Mutating a nanobody against a Cytophagia thioesterase domain-containing protein

The target was a thioesterase domain-containing protein from Cytophagia.

Target sequence: MNKTEHYDFLVKLFHSAPINKTIFVGSDMSLSDGEAKYELTVKEEFFHGGEAMHGAIYFKLLDDAAYFACATEVDDYFLVTKSYQIEFVRPVMGGKLTAKGKLLKADENGFLASSEILNEEGKVVGKGEGIFVKSRKPMPKLKD

Starting nanobody, numbered sequentially along the chain: EVQLVESGGGLVQAGGSLRLSCVASGITFSKIFTAWYRQPPGNERDWVATILDDGTFYADSVKGRFTVSRDNAKNTLYLQMNSLEPEDTATYYCWDYKHDIWGQGTLVTVSS

Predicted complex (target, then binder):
């Protein structure tokens, strides 16, 4: 019950983003303490010329999952991605993907989070870690 | 020129109502995320209300009393303030996330 309105805001913010209403329509985001789950069904439009999912799509899922995992623990300023180190583990040619983000560490210098993408078989297809920092843009104070 | 202009402030007795407006010029308000803030005399700015494409959110101190809305055709953000209390006395600002700009503010004074 605590943080319910904060998570509701973050999920609605996610769905309000133009990229999630268009290119990534059908995206589903769910949140818990320091964690995020981002589900998306692969579309043909995601493919590069080798007929597999483009690396940019891996990053989109990994970055958003890590970002929103951090955002569950923030109540003052919006976060921005400072950096993300990505490992491409397996090609993807279809199916439903689940990206899981987890906040690892937070201090005055920023937020470290990991994320990984699982295919329908539960195998990791991509993973990495990102650093997220507070911007100057204020968030609604819905935590607590 | 790009600016936000708030209006509708004034002096009102406790229990009264006011409707604030914020008109954007030189830009179109984000359809996604805009907000109202207030700054009580001698204090920092406090968040009041946020409107997203598919939801509204309110600070606990104003829930049930204030309603945020917008009219995209008029490029205007509104704040309907009912059951005003002396603690609502502040300069009210609108803010647009996309452009990260603030208005000049409109003063609301609620007398007891």
């Amino acid at each position: 019950m605590n943080k319910t309105e904060h998570y509701d805001f973050l999920v609605k913010l996610f769905h309000s983003a133009p990229i999630n209403k268009t290119i990534f329509v059908g995206s589903d985001m769910s949140l818990s303490d320091g964690e995020a789950k981002y589900e998306l069904t692969v579309k043909e439009e995601f493919f590069h010329g080798g007929e597999a999912m483009h690396g940019a799509i891996y990053f989109k899922l990994l970055d958003d999952a890590a970002y929103f995992a951090c955002a569950t623990e923030v109540d003052d300023y919006f976060l921005v991605t400072k950096s993300y180190q990505i490992e491409f583990v397996r090609p993807v040619m279809g199916g439903k993907l689940t990206a899981k983000g987890k906040l690892l560490k937070a201090d005055e210098n920023g937020f470290l989070a990991s994320s990984e993408i699982l295919n329908e078989e539960g195998k990791v297809v991509g993973k990495g870690e990102g650093i997220f920092v507070k911007s100057r843009k204020p968030m609604p104070k819905l935590k607590d | 020129e790009v600016q936000l202009v708030e209006s509708g402030g004034g002096l009102v007795q406790a229990g009264g109502s006011l409707r604030l407006s914020c008109v954007a010029s030189g830009i179109t308000f984000s359809k996604i995320f805009t907000a109202w803030y207030r700054q009580p005399p001698g204090n920092e700015r406090d968040w009041v209300a946020t409107i997203l494409d598919d939801g509204t959110f309110y600070a606990d101190s104003v829930k049930g009393r204030f309603t945020v809305s917008r009219d995209n055709a008029k490029n205007t953000l509104y704040l309907q303030m009912n059951s005003l209390e002396p603690e609502d006395t502040a300069t009210y600002y609108c803010w647009d996330y996309k452009h990260d700009i603030w208005g000049q503010g409109t003063l609301v004074t609620v007398s007891s």

All structures and outcomes described here were computed, not measured.

The first candidate carried Phe33 to Leu, Thr34 to Asn and Asp54 to Gly, which were predicted to impair binding severely. In the starting binder, Phe33 in CDR1 had rested against target Phe9, Phe78 and Pro140, while Asp54 in CDR2 had touched target Lys12 and hydrogen-bonded to Ser16. Thr34 had no stable contact. The variant could not be placed reliably, and the starting design remained the current lead.

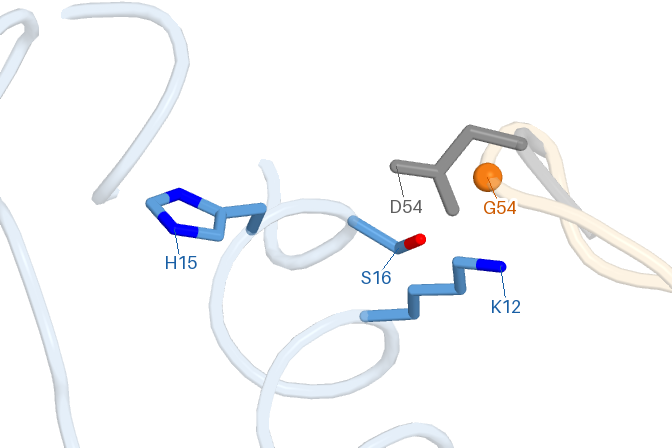
Asp54 to Gly, laid onto the earlier pose, with the old residue gray, the new one orange and target Lys12, His15 and Ser16 blue. The close-ups each come from a single predicted structure, whose polar contacts are dashed; the discussion ignores those that don't recur across predictions.

With Leu52 to Val, Asp53 to Glu and Asp54 to Ser, all in CDR2, the modelled interaction suffered badly. Leu52 had packed against target Phe9, Lys12 and Leu13, and Asp53 had formed a salt bridge with target Lys21. No dependable pose emerged, but valine may have been too short to reach that helical surface.

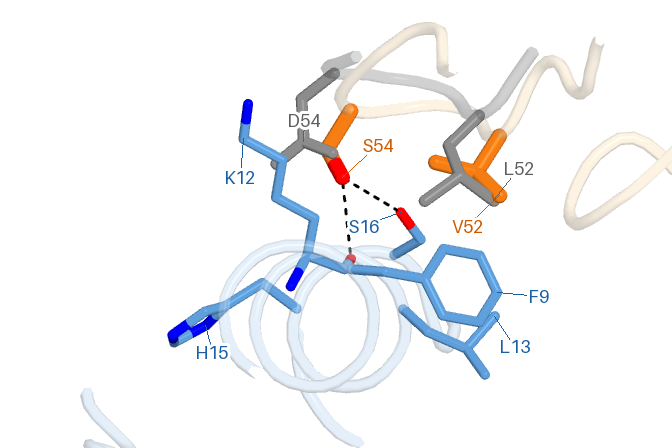
Leu52 to Val and Asp54 to Ser beside target Phe9, Lys12, Leu13 and Ser16.

With Asp54 to Asn, Trp95 to Met and Tyr97 to Phe applied, predicted binding was greatly reduced. Asn54 hydrogen-bonded to the backbone of target Lys12 instead of to Ser16. In CDR3, Phe97 kept the tyrosine's contacts with target Phe78 and Lys137. Met95, however, only grazed target Pro138, where tryptophan had covered both Lys137 and Pro138, suggesting that the broad ring mattered.

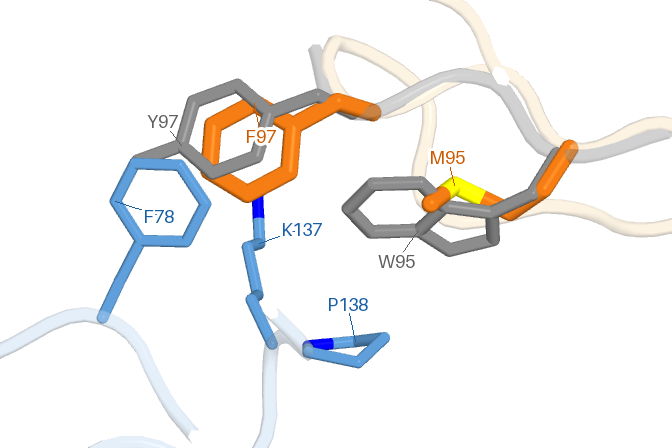
Tyr97 to Phe and Trp95 to Met beside target Phe78, Lys137 and Pro138.

The candidate combining Phe33 to Leu and Phe57 to Arg was expected to bind far less tightly than the current lead. Phe57 in CDR2 had lain against target Asp8, Phe9, Lys12 and Leu142. The new pose was uncertain, but removing two rings around target Phe9 plausibly disrupted a hydrophobic cluster.

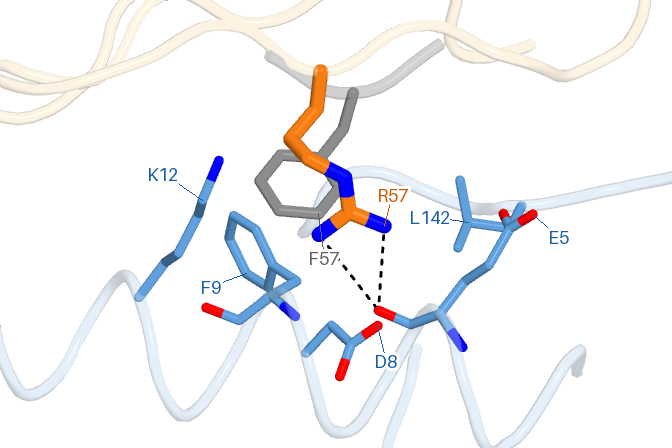
Phe57 to Arg beside target Asp8, Phe9, Lys12 and Leu142.

Asp54 to Ala, Gly55 to Phe and Tyr97 to Lys produced much looser predicted binding, with no trustworthy pose. Gly55 in CDR2 had only brushed target Lys12, and a bulky ring may not have fitted there. Tyr97 had packed against target Phe78 and Lys137, so lysine also risked bringing two positive charges together.

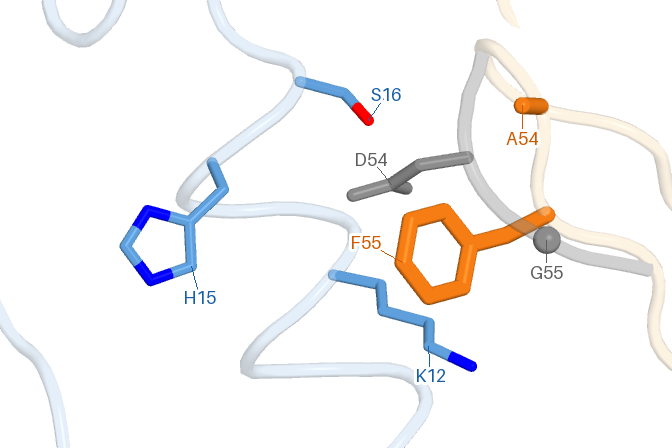
Gly55 to Phe and Asp54 to Ala, laid onto the earlier pose, beside target Lys12, His15 and Ser16.

Introduced together, Asp54 to Gly and Tyr97 to Met were a large setback for computed binding. They removed the side chain that bonded to target Ser16 and the ring that met target Phe78 and Lys137. Either loss could have contributed, and the model was too uncertain to show what replaced them.

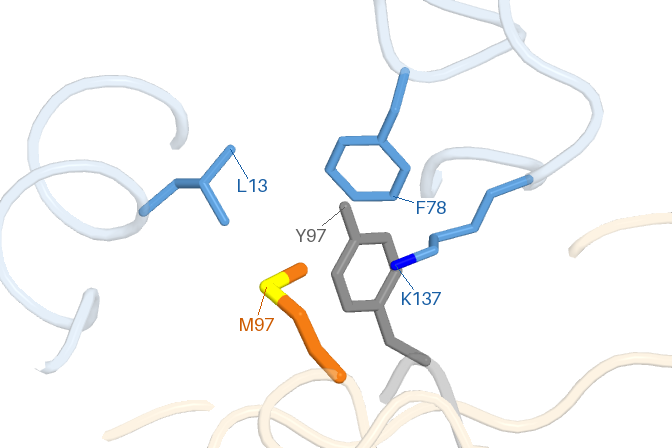
Tyr97 to Met beside target Leu13, Phe78 and Lys137.

Phe33 to Tyr, Asp53 to Asn and Tyr58 to Arg were predicted to impair binding. Tyr33 kept target Phe9 and Phe78 but lost Pro140, and Arg58 gave up a faint contact with target Leu142. Neutral Asn53 lost the salt bridge to target Lys21, a plausible part of the cost. Nearby, binder Leu52 gained some packing, while Ile32, Asp54 and Phe57 lost some.

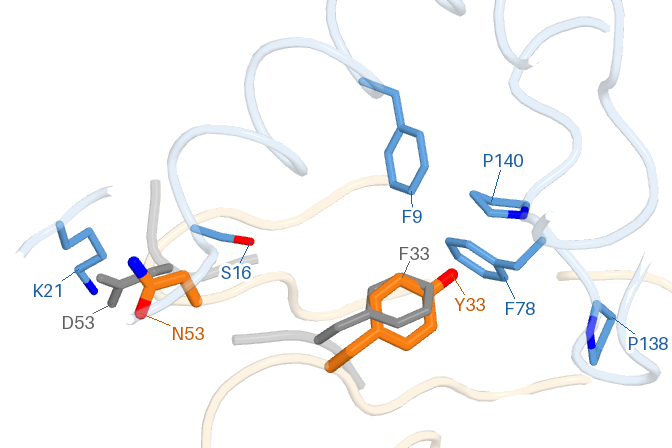
Phe33 to Tyr and Asp53 to Asn beside target Phe9, Lys21, Phe78 and Pro140.

With Phe33 to Val and Thr50 to Lys, the modelled interaction suffered heavily, leaving the pose unresolved. Thr50 in CDR2 had lightly touched target Phe9 and Pro140. Lysine probably put a charge into nonpolar surroundings, while valine offered less surface to the same patch.

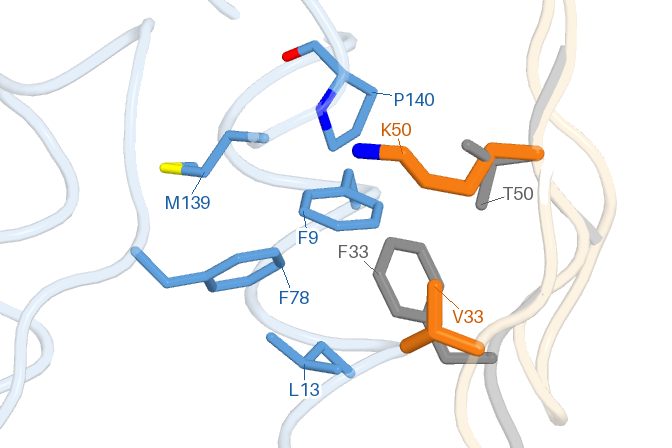
Phe33 to Val and Thr50 to Lys, laid onto the earlier pose, beside target Phe9, Phe78 and Pro140.

With only Thr34 to Asn and Asp54 to Gly applied, predicted binding was reduced. Position 34 still made no stable contact, while Gly54 lost the hydrogen bond to target Ser16 and scarcely reached Lys12. The first candidate had differed only by also carrying Phe33 to Leu and had fared worse, suggesting that leucine had a cost of its own.

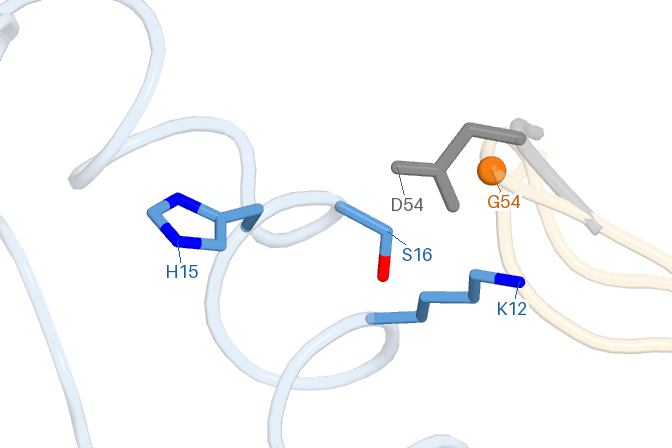
Asp54 to Gly beside target Lys12, His15 and Ser16.

The candidate carrying Asp53 to Glu, Gly55 to Ser and Phe57 to Tyr was expected to bind more tightly than the current lead. The longer Glu53 kept the salt bridge to target Lys21 and also packed against Ser16. Ser55 hydrogen-bonded to target Lys12. Tyr57 hydrogen-bonded to target Asp8 while its ring stayed on Phe9 and Leu142. These additions apparently outweighed the packing lost between binder Ile32 and target Ser16, and between binder positions 54 and 57 and target Lys12. All three mutations were carried forward.

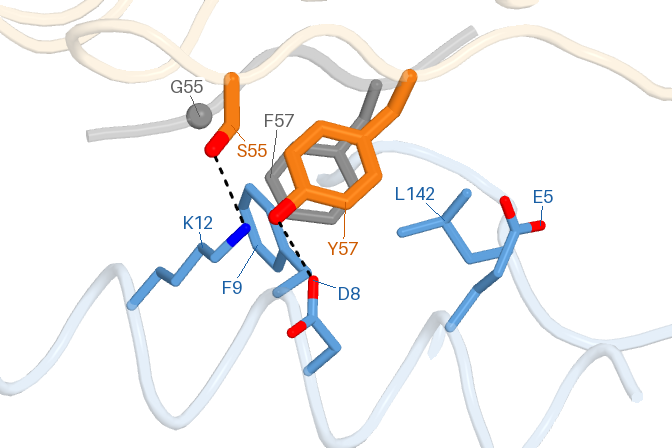
Phe57 to Tyr and Gly55 to Ser beside target Asp8, Phe9, Lys12 and Leu142.

Tyr57 to Gln, Tyr97 to Asp and Asp100 to Tyr produced far looser predicted binding than the current lead. Asp100 in CDR3 had rested against target Lys137. There was no reliable pose, but smaller polar residues at 57 and 97 probably could not replace the rings against target Phe9 and Phe78.

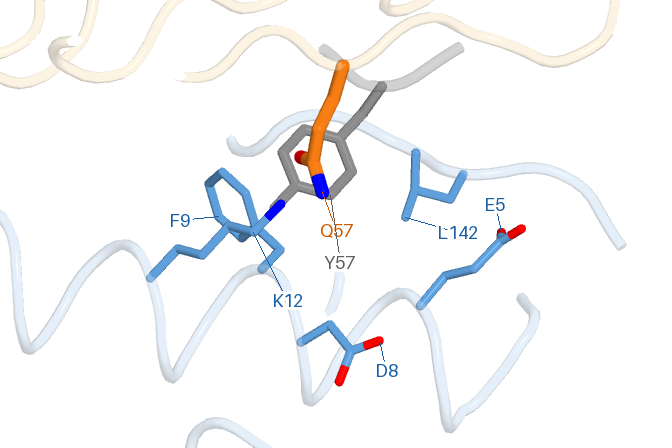
Tyr57 to Gln beside target Asp8, Phe9 and Leu142.

Ile32 to Asn, Tyr57 to Asn and Tyr97 to Trp were a major setback for computed binding, and the binder's placement was unclear. Ile32 in CDR1 had by then only skimmed target Ser16. Likelier causes were the loss of the ring against target Phe9 and Leu142, or tryptophan's extra bulk beside target Phe78.

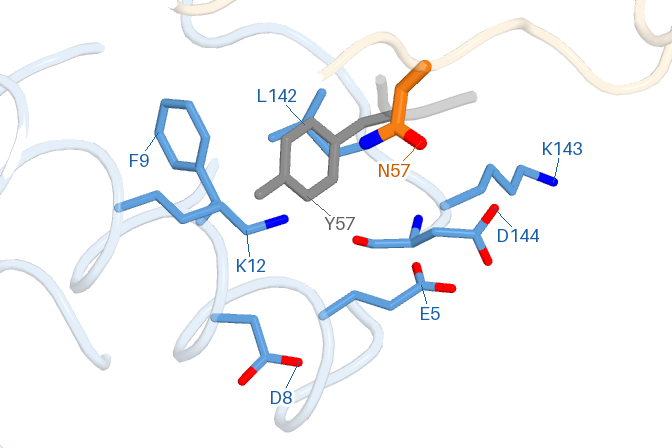
Tyr57 to Asn beside target Asp8, Phe9, Lys12 and Leu142.

Phe33 to Ile, Trp95 to Ile and Tyr97 to Val were predicted to impair binding sharply. Ile33 lost target Pro140, Ile95 lost target Lys137, and Val97 lacked the backbone hydrogen bond to that lysine. Binder Trp47 and Tyr57 also left target Leu142. The smaller, branched side chains seemingly let the interface shift, and new contacts, including a hydrogen bond from binder Tyr37 to the backbone of target Met139, did not compensate.

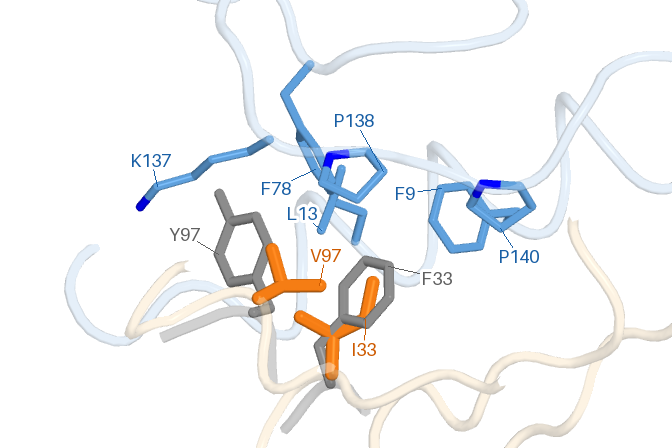
Phe33 to Ile and Tyr97 to Val beside target Phe9, Phe78, Lys137 and Pro140.

With Phe33 to Met and Asp100 to Pro, the modelled interaction benefited. Met33 packed against target Phe9 and Phe78 but no longer Pro140, while Pro100 touched target Lys137 as aspartate had. These contacts did not explain the gain, although flexible methionine may have fitted the two target rings more comfortably. Both mutations entered the current lead.

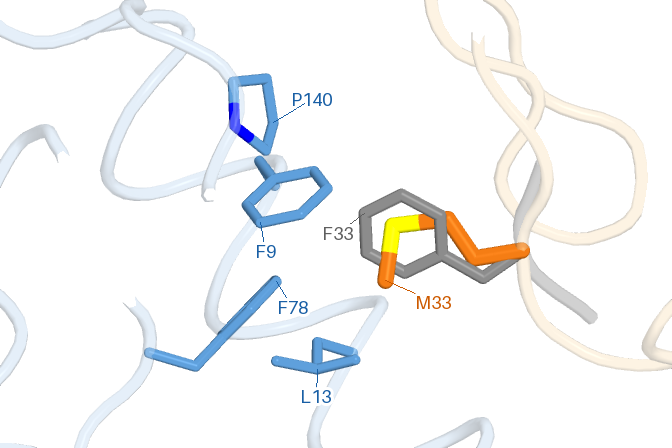
Phe33 to Met beside target Phe9, Leu13, Phe78 and Pro140.

With Tyr57 to Phe and Pro100 to Val applied, predicted binding was greatly reduced. Val100 still met target Lys137, and binder Thr50 gained packing against target Pro140. Phe57 touched target Glu5, Phe9 and Leu142 but had no hydroxyl to offer Asp8. That missing hydrogen bond was the clearest suspect, though valine could have shared the blame.

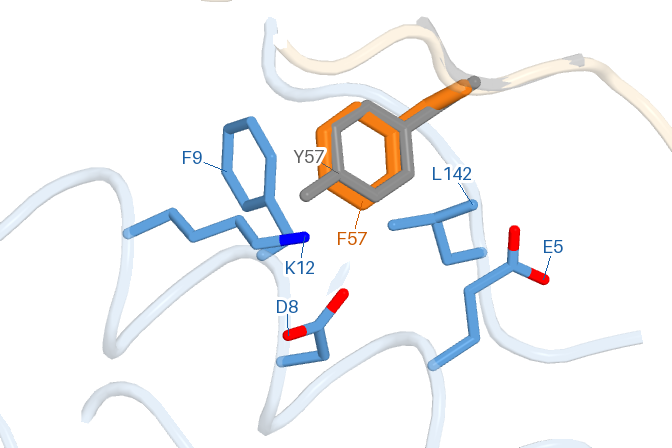
Tyr57 to Phe beside target Glu5, Asp8, Phe9 and Leu142.

The candidate with Thr34 to Asn, Asp54 to Gly and Pro100 to Asp was expected to bind more tightly, and became the current lead. Positions 34 and 54 made no stable target contact before or after, and the restored Asp100 still touched target Lys137, so the contacts left the gain unexplained. The mutations at 34 and 54 had hurt the starting design, but Asp54 had since lost its contacts, which perhaps made it dispensable.

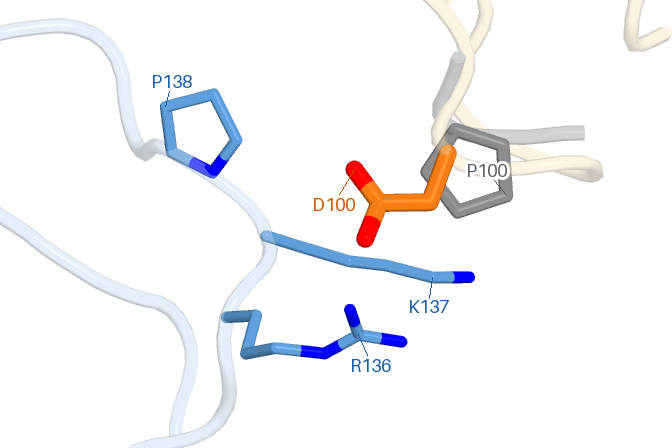
Pro100 to Asp beside target Arg136, Lys137 and Pro138.

Thr50 to Ala, Leu52 to Phe and Tyr57 to Phe produced much looser predicted binding, without a credible pose. Alanine trimmed a side chain that had grazed target Phe9 and Pro140. Phe52 may have crowded leucine's site on target Phe9, Lys12 and Leu13, and Phe57 again lacked the hydroxyl for target Asp8.

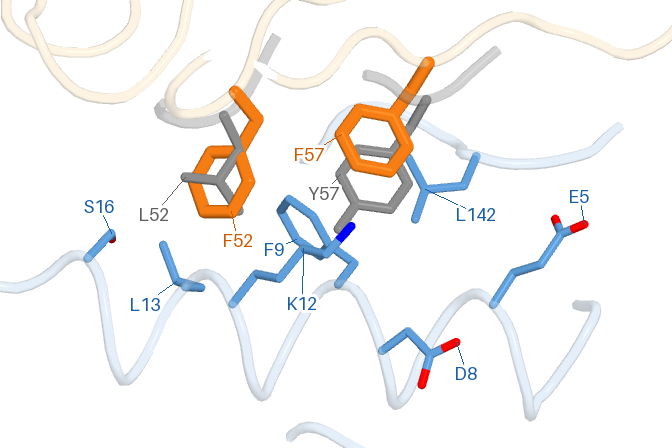
Leu52 to Phe and Tyr57 to Phe beside target Asp8, Phe9, Lys12, Leu13 and Leu142.

The best design carried Phe33 to Met, Thr34 to Asn, Asp53 to Glu, Asp54 to Gly, Gly55 to Ser and Phe57 to Tyr. It had a confidently modelled interface and was predicted to bind far better than the starting nanobody.

Final sequence: EVQLVESGGGLVQAGGSLRLSCVASGITFSKIMNAWYRQPPGNERDWVATILEGSTYYADSVKGRFTVSRDNAKNTLYLQMNSLEPEDTATYYCWDYKHDIWGQGTLVTVSS

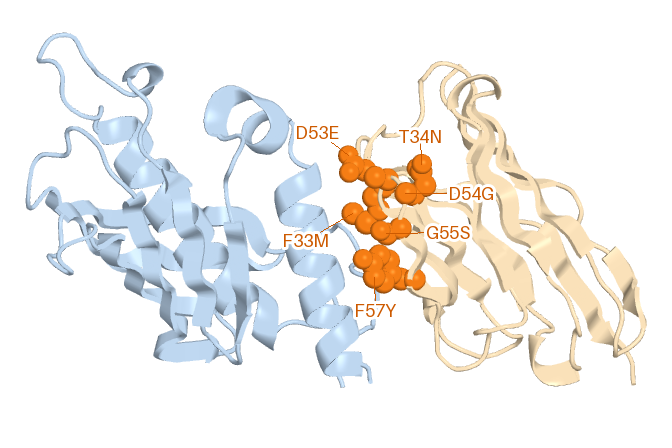
The final complex, with the target pale blue, the binder pale orange and side chains that differ from the start as orange spheres.

Overall, the predictions favored a hydrophobic center with well-matched polar partners around it. Binder Met33, Leu52 and Tyr57 surrounded target Phe9. Along the target's helical surface, the favored binder offered an acid at 53 for Lys21, a small hydroxyl side chain at 55 for Lys12 and a tyrosine at 57 for Asp8. On the target's loops, binder Trp95 and Tyr97 together covered Phe78, Lys137 and Pro138. The nanobody's unchanged framework also took part: Tyr37 and Trp102 met target Pro138, Trp47 lay along target Pro140 to Leu142, and Lys63 paired with target Glu5.

The predictions disfavored candidates that removed the rings at binder 57, 95 or 97, dropped the hydroxyl at 57, neutralized 53, resized Leu52, put lysine at 50, or used tyrosine or a branched aliphatic residue at 33. Because the mutations came in groups, these preferences were better supported as combinations than as rules for single positions.